Nanobody design against a Spartinivicinus DUF503 protein

A helix-borne glutamate, bordered by hydrophobic side chains and with an aspartate one turn away, marked this site on the DUF503 domain-containing protein from Spartinivicinus. All structures and binding effects described here were predicted by a model, and none was measured in an experiment.

Target sequence (possibly one domain of the protein): MVIQLLTLFFHLPGCRSLKEKRSRLGGLKDKFGRVTNVAITESDFHDLHQQAEWSVIIMAKDQSTVDRIIAQLELTIDQLDVLLIKITRERL

Starting nanobody sequence: QVQLQESGGGLVQAGGSLRLSCAASERTSGIRAMGWFRQAPGREREFLAQIKFVNGKTYYAESVKDRTTISRDNAKNTVYLEMNNLNADDTGIYFCAAREPIVLATYTKDLYWGQGTQVTVSS

A model of the two together, with the target as the first chain:
Amino acid sequence: MVIQLLTLFFHLPGCRSLKEKRSRLGGLKDKFGRVTNVAITESDFHDLHQQAEWSVIIMAKDQSTVDRIIAQLELTIDQLDVLLIKITRERL
Amino acid sequence: QVQLQESGGGLVQAGGSLRLSCAASERTSGIRAMGWFRQAPGREREFLAQIKFVNGKTYYAESVKDRTTISRDNAKNTVYLEMNNLNADDTGIYFCAAREPIVLATYTKDLYWGQGTQVTVSS
Repeated sequence: MVIQLLTLFFHLPGCRSLKEKRSRLGGLKDKFGRVTNVAITESDFHDLHQQAEWSVIIMAKDQSTVDRIIAQLELTIDQLDVLLIKITRERL
Repeated sequence: QVQLQESGGGLVQAGGSLRLSCAASERTSGIRAMGWFRQAPGREREFLAQIKFVNGKTYYAESVKDRTTISRDNAKNTVYLEMNNLNADDTGIYFCAAREPIVLATYTKDLYWGQGTQVTVSS
């Protein structure tokens, strides 16, 4: 059993409202909020327009499965109007 | 490890253009995005532009989007920044940055940074 916490730090260039921020980042929650072995939420900078912190917990049988889910997460982030500028990864 | 080398900086007249290039040390399987930042003396590093490698989509800081273009040459593993209509506020050190895949992060991972290239805009 592997449990990993990802903390993802985003910059949102040109973002001018919290509504716009939620729209740019909503694809993460839409795609991963219903995945049974993934918990995902915004964890800081809630009131800032151009910064976001999201926390992701992944629980799976092995590291290979965790890494596959991380790869899917990255493909989603690649399509969003956000810049991923820092990642913290820890095994729990 | 990604190593980045910027080139193309120097002295530019106000109203002129800059064209910077950034070469990655090798075509790595992992680079997800490359971009440009700048830093004026006494100020924080400022985002300018990014290109995402998966789909070629480009992103720009609002303050420069109308006069800035980022582009990529896959054959040379190189990204370019073009900025027109320069003024004195554009003076600073211009940094290339690259992001590797999340799966390669083993602890905390920031962007990879080049050494920077100085751009000076004369009046």

Residues were numbered sequentially along each chain, without an antibody numbering scheme. The site comprised a helix carrying E74 and D78, a loop through L80, D81 and V82, and a strand from L83 to R89. In the starting model, the nanobody's R32 and R99 formed salt bridges with both helix acids, CDR2 met the loop, and CDR3 paired with the strand. Each candidate was made from the best design so far, called the template, and compared with it.

1. T106Y replaced a CDR3 threonine that only grazed the target's R89. The candidate scored level with the template and was not kept. The tyrosine was just as peripheral, and the backbone hydrogen bond from the nanobody's A105 to R89 disappeared. The ring apparently found no useful surface to cover.

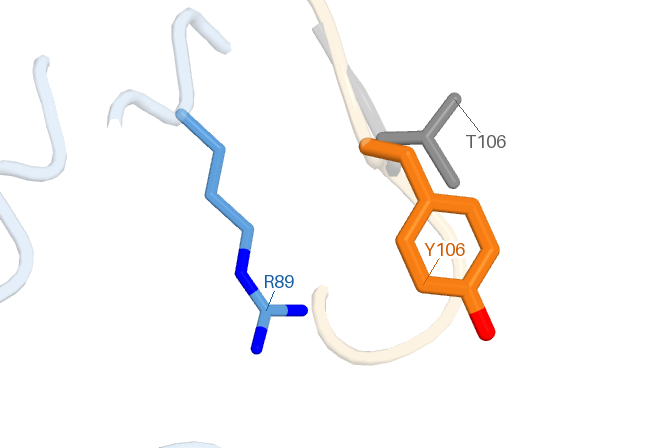
T106Y beside the target's R89, with the old side chain in gray, the new one in orange and target residues in blue. Each close-up shows one of several predicted models, with close polar atoms joined by dashes; the text follows the consensus of the predictions, so the two can differ.

2. R99W changed the CDR3 arginine that paired with the target's E74 and D78 and rested against L84. The result was a poorer predicted binder, and R99 stayed. Tryptophan made a hydrogen bond to the L84 backbone but could not replace the salt bridges, and the nanobody's K57 and Y59 also lost their polar contacts with D81. Removing a positive charge from beside the acids was the likely cost.

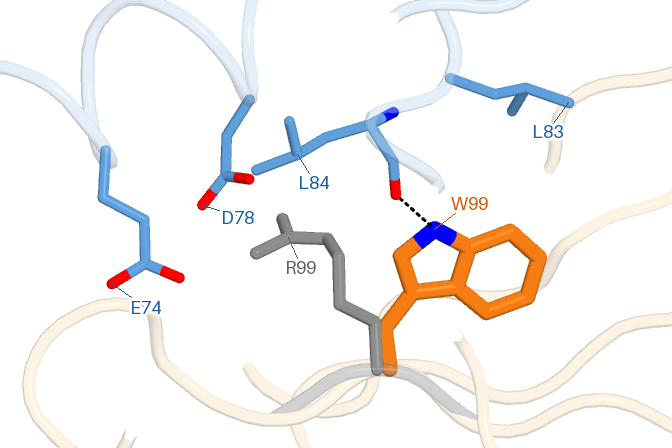
R99W with the target's E74, D78, L83 and L84.

3. P101S altered a CDR3 proline that lay at the edge of the target's E74. The modelled interface improved, and this candidate became the template. Serine hydrogen-bonded to E74, while the nanobody's V103 gained contact with I70 and A71, and its T108 with T88. Proline has no hydrogen bond donor and restricts the backbone, so serine may have helped both by satisfying the carboxylate and by letting the loop settle.

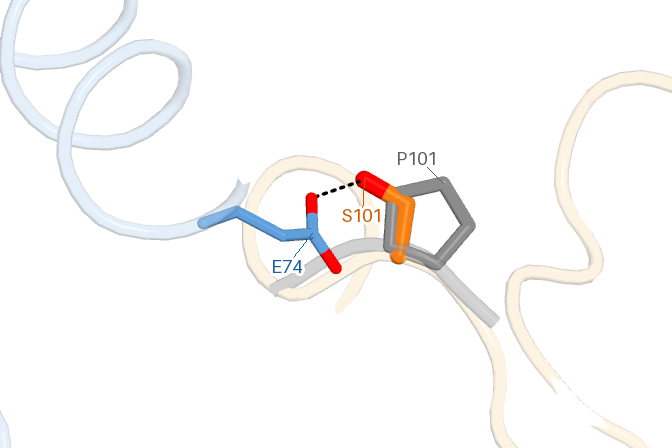
P101S next to the target's E74.

4. R32N shortened the CDR1 arginine, which in the new template lay against the target's E74 and D78 and formed a salt bridge with D78. The mutation was computed to be strongly unfavorable and was dropped. Asparagine hydrogen-bonded to E74 but no longer engaged D78. A short, neutral amide seemed a poor substitute for a long, charged side chain.

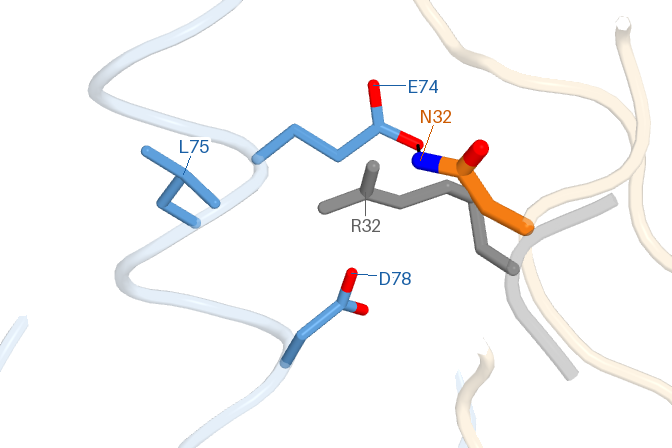
R32N with the target's E74, L75 and D78.

5. E100H and Y107S were made together in CDR3. E100 had only brushed the target's E74, and the Y107 side chain had little contact with I87, T88 and R89. The pair scored below the template and was discarded. Both new residues remained marginal, with histidine also coming near I87. The contacts did not explain the decline, and neither mutation was tested alone.

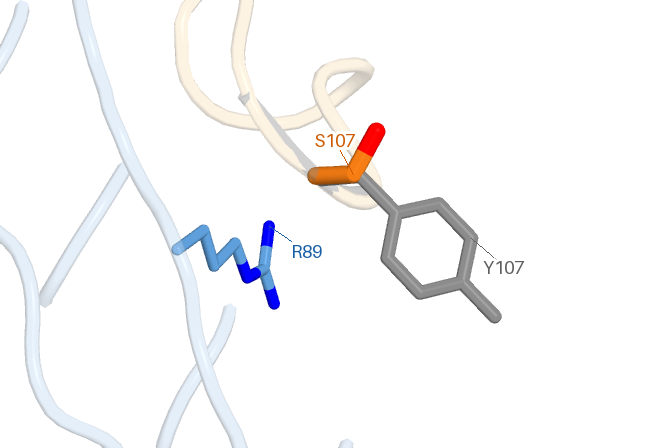
Y107S near the target's R89.

6. R32F put an aromatic ring in place of the arginine that covered the target's E74 and paired with D78. By the model, this candidate was much less likely to bind, so arginine was retained. Phenylalanine still leaned on E74 but lost D78, and the nanobody's K52 gave up its hydrogen bond to the I77 backbone. As with asparagine, the missing charge was the probable cause, and hydrophobic bulk did not make up for it.

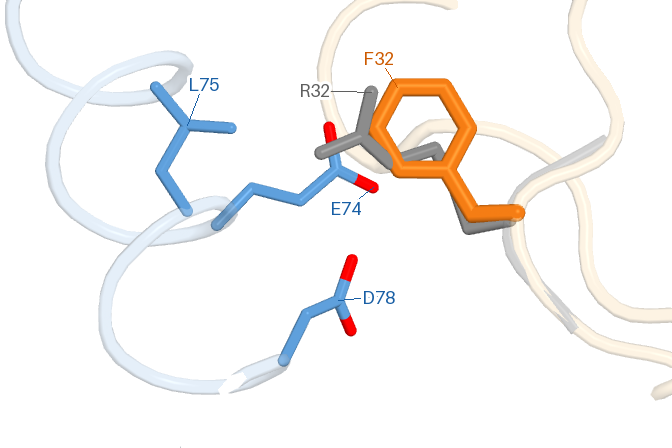
R32F with the target's E74, L75 and D78.

7. E100P and I102M changed two CDR3 positions. E100 was barely in contact with the target's E74, whereas I102 nestled among L6, I70, E74, L84 and I87 and bonded to E74 through its backbone. The modelled interface deteriorated sharply, and neither change was kept. Proline stayed peripheral. Methionine reached L73 and I77 and added a backbone hydrogen bond to R89, but lost L6. A flexible side chain may have suited the pocket less well, or proline may have strained the loop; the pair could not distinguish these explanations.

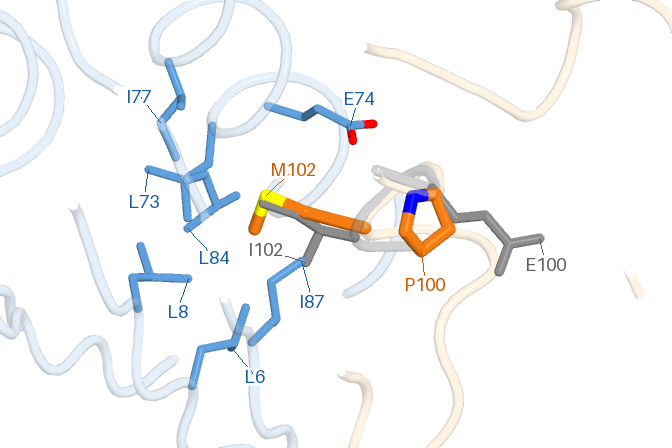
I102M and E100P with the target's L6, L8, L73, E74, I77, L84 and I87.

8. I102P, made alone, replaced the isoleucine that sat between the target's helix and strand, against L6, I70, L84 and I87, with its backbone bonded to E74. It was a far poorer predicted binder and was set aside. The model could not place the nanobody with confidence, so no new contacts could be described. Proline lacks both the backbone NH and the reach of isoleucine, and either loss could have undone this anchor.

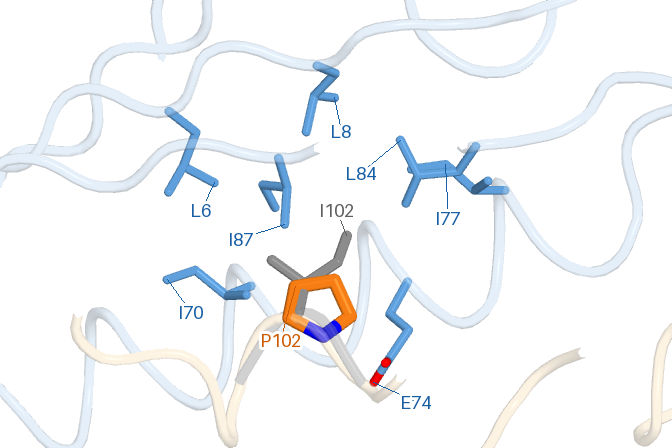
I102P with the target's L6, L8, I70, E74, I77, L84 and I87.

9. R32Y was combined with K52R in CDR2. R32 had covered the target's E74 and paired with D78, and K52 had donated hydrogen bonds to the backbone of I77, D78, L80 and V82. The candidate scored far below the template and was not adopted. Tyrosine lay against both acids and hydrogen-bonded to D78. R52 formed a salt bridge with D78 but kept backbone bonds only to D78 and V82, and the nanobody's R99 lost its own D78 salt bridge. Lysine's compact tip may have fitted the carbonyls at the helix end better, although losing R32 could have explained the result by itself.

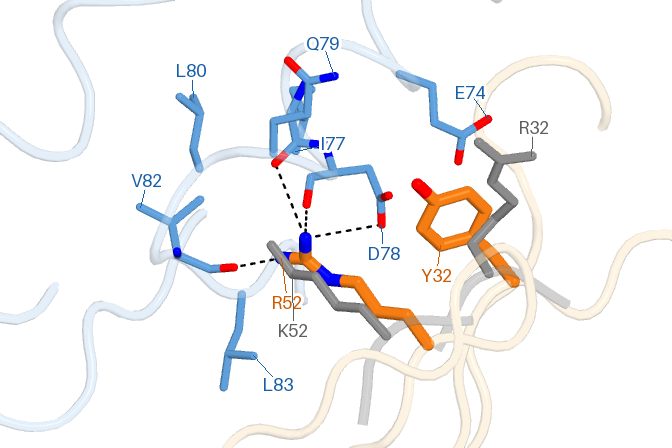
K52R and R32Y with the target's E74, I77, D78, Q79, L80, V82 and L83.

10. I102P was paired with Y107H, changing both the isoleucine in the target's hydrophobic pocket and the tyrosine that skimmed I87, T88 and R89. The combination was computed to be highly unfavorable, and the template was unchanged. Again no reliable binding arrangement emerged. Since I102P had done the same alone, little could be learned about histidine, except that it offered no rescue.

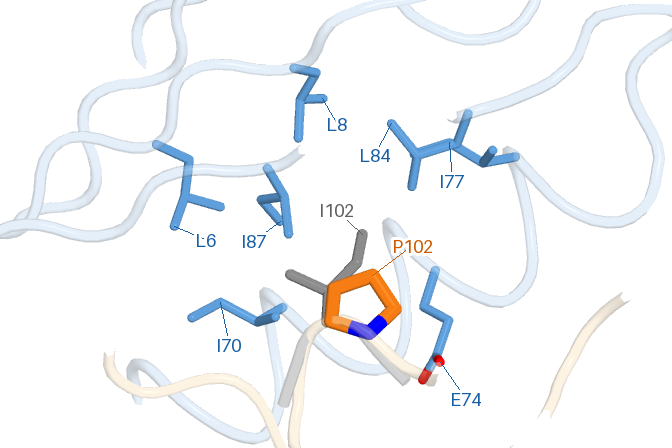
I102P, as modelled in the double mutant, with the target's L6, L8, I70, E74, I77, L84 and I87.

11. R32Q and Y107L replaced the arginine paired with the target's D78 and the tyrosine lying loosely along the strand. The model judged this candidate far less likely to bind, and it was dropped. Glutamine hardly reached E74 or D78, while L107 formed a backbone-to-backbone hydrogen bond with R89. The mutations were not separated, but the result matched every other removal of the positive charge at position 32.

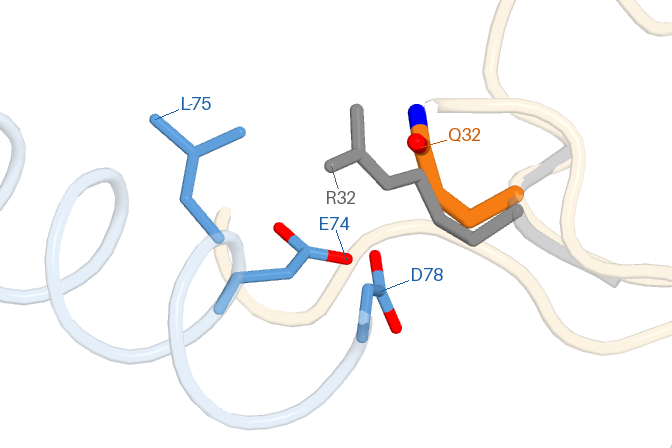
R32Q with the target's E74, L75 and D78.

12. A105W enlarged a CDR3 alanine that touched the target's I87 and bonded to R89 through its backbone. The modelled interface deteriorated badly, so the tryptophan was not kept. The nanobody shifted, leaving W105 only faintly in touch with I85. Its F47 lost P13 and L83, and its R32 no longer lay against E74, although CDR2 picked up contacts with Q79, D81 and P13. The indole was probably too large for the space beside the strand.

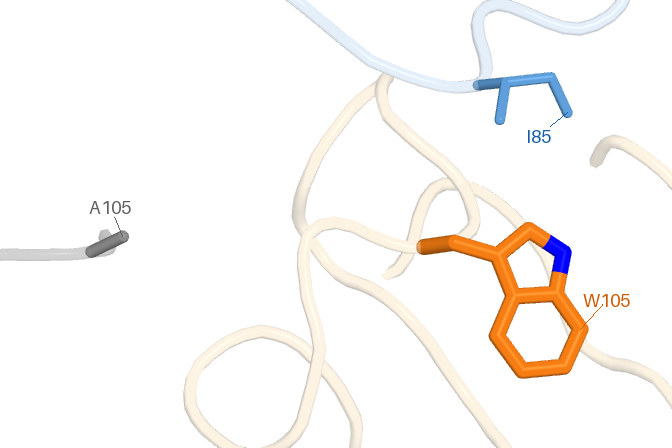
A105W near the target's I85, with the old binder laid onto the new pose.

13. Y107F removed the hydroxyl from the tyrosine that lightly touched the target's I87, T88 and R89. The change was computed to be about neutral, and tyrosine stayed. Phenylalanine made the same faint contacts, suggesting that the hydroxyl contributed little.

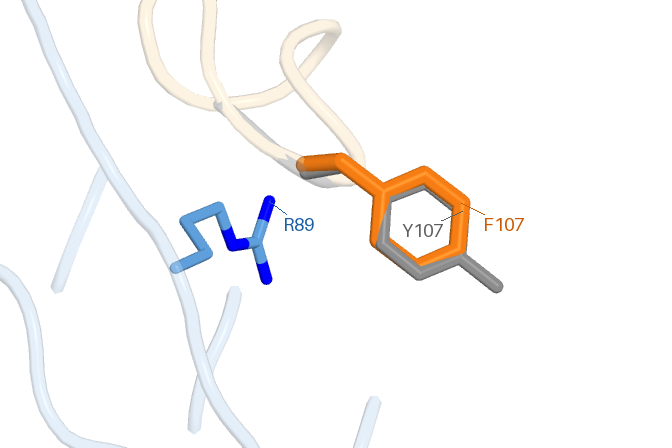
Y107F near the target's R89.

14. V103L lengthened a CDR3 valine that rested on the target's D67, I70 and A71 and made a backbone hydrogen bond to R89. This was a much better predicted binder and took over as the template. Leucine kept the same partners, and the nanobody's K52 lost its bond to the D78 backbone, so the contacts alone did not account for the gain. The longer side chain may have covered the helix surface more snugly.

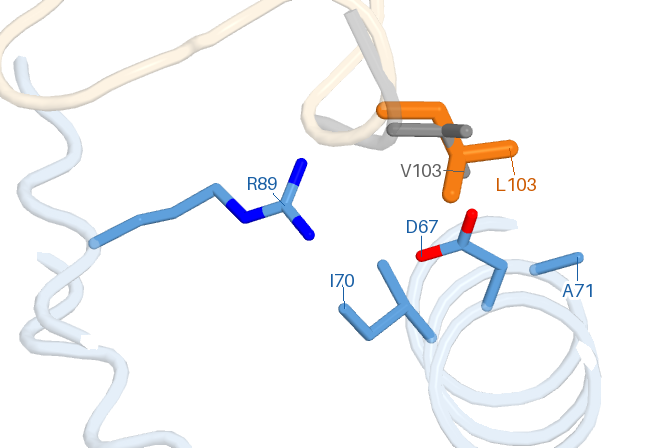
V103L with the target's D67, I70, A71 and R89.

15. R99D and T108M were introduced together in CDR3. R99 had bridged the target's E74 and D78 and touched L84, while T108 lay against K86 and T88. The candidate scored well below the template, a large drop, and was discarded. Aspartate lost the salt bridges and scarcely reached L84, and methionine kept only K86. Elsewhere, the nanobody's R32, F37 and I102 lost packing against D78, L83 and L6, respectively. A negative charge near the acids was the likeliest cause, in line with R99W, though T108M may have contributed.

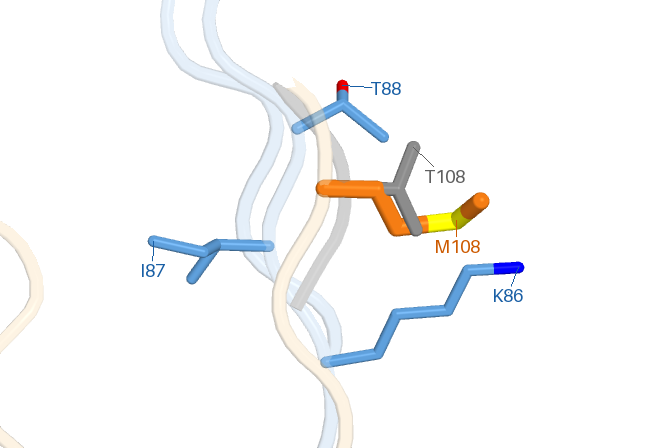
T108M with the target's K86, I87 and T88.

16. N55Y in CDR2 accompanied A105V in CDR3. N55 had been at the fringe of the target's D78 and Q79, and A105 in this template contributed only its backbone bond to R89. The pair was computed to be favorable and became the new template. Tyrosine spread over L75, D78 and Q79, and valine touched I87 while keeping the R89 bond. The nanobody's Y59 gained contact with L80 and the Q79 backbone, although its R32 packed less against D78. Both mutations plausibly buried more surface, with valine fitting where tryptophan had not, but neither could be credited alone.

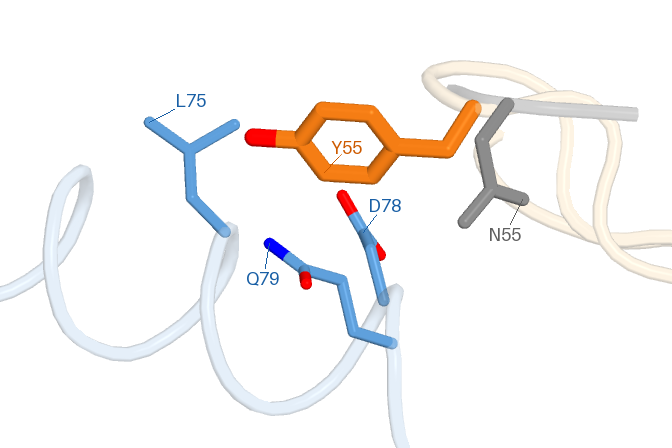
N55Y with the target's L75, D78 and Q79.

17. K57R in CDR2 was made with T108S in CDR3. K57 had little contact beyond a brush with the target's D78, while T108 touched T88 and hydrogen-bonded to the I87 backbone. The candidate was about as likely to bind as the template, by the model, and was not carried forward. Arginine formed a salt bridge with D81 and engaged Q79, but serine drew away from the strand. The nanobody's Y59 traded its Q79 bond for contacts with P13 and R24, and its Q50 and V54 lost V82 and D78, respectively. Gains and losses may have cancelled.

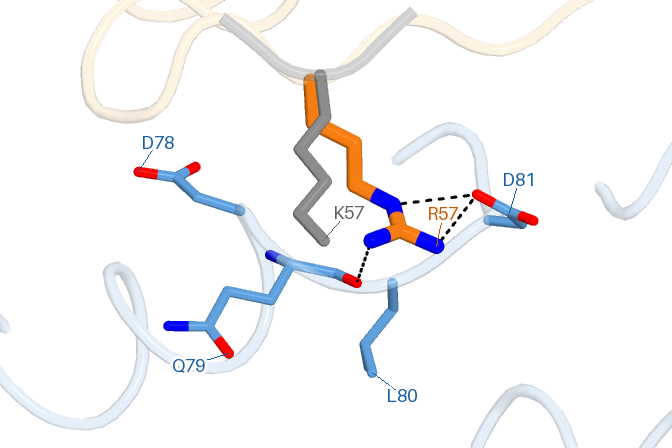
K57R with the target's D78, Q79, L80 and D81.

Candidate 16 was the best design overall, carrying N55Y, P101S, V103L and A105V. It was a far better predicted binder than the starting nanobody, and its interface was modelled with confidence.

Final nanobody sequence: QVQLQESGGGLVQAGGSLRLSCAASERTSGIRAMGWFRQAPGREREFLAQIKFVYGKTYYAESVKDRTTISRDNAKNTVYLEMNNLNADDTGIYFCAARESILLVTYTKDLYWGQGTQVTVSS

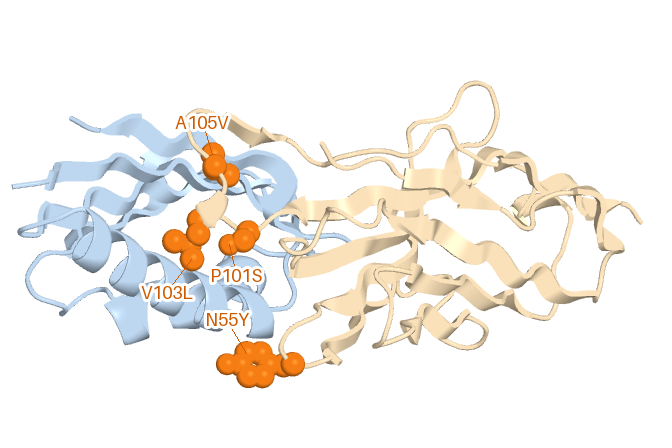
The final complex, with the target in pale blue, the nanobody in pale orange and the side chains that differ from the start as orange spheres.

Against this target, the predictions favored positive charge at the helix acids E74 and D78, supplied by the nanobody's R32 and R99, with a small hydrogen bond donor at position 101. They favored isoleucine at 102 for the pocket formed by the target's L6, I70, L84 and I87, and leucine at 103 over D67, I70 and A71. Tyrosine at 55 and valine at 105 were favored as a pair. The best model also kept the nanobody's K52 at the helix-end carbonyls, its F37 and F47 against the target's L83, and its CDR3 backbone paired with I85, I87 and R89. Tyrosine at 106 and phenylalanine at 107 made little predicted difference. The changes to avoid, by the model, were loss of either arginine, proline at 102, and a side chain as bulky as tryptophan at 105.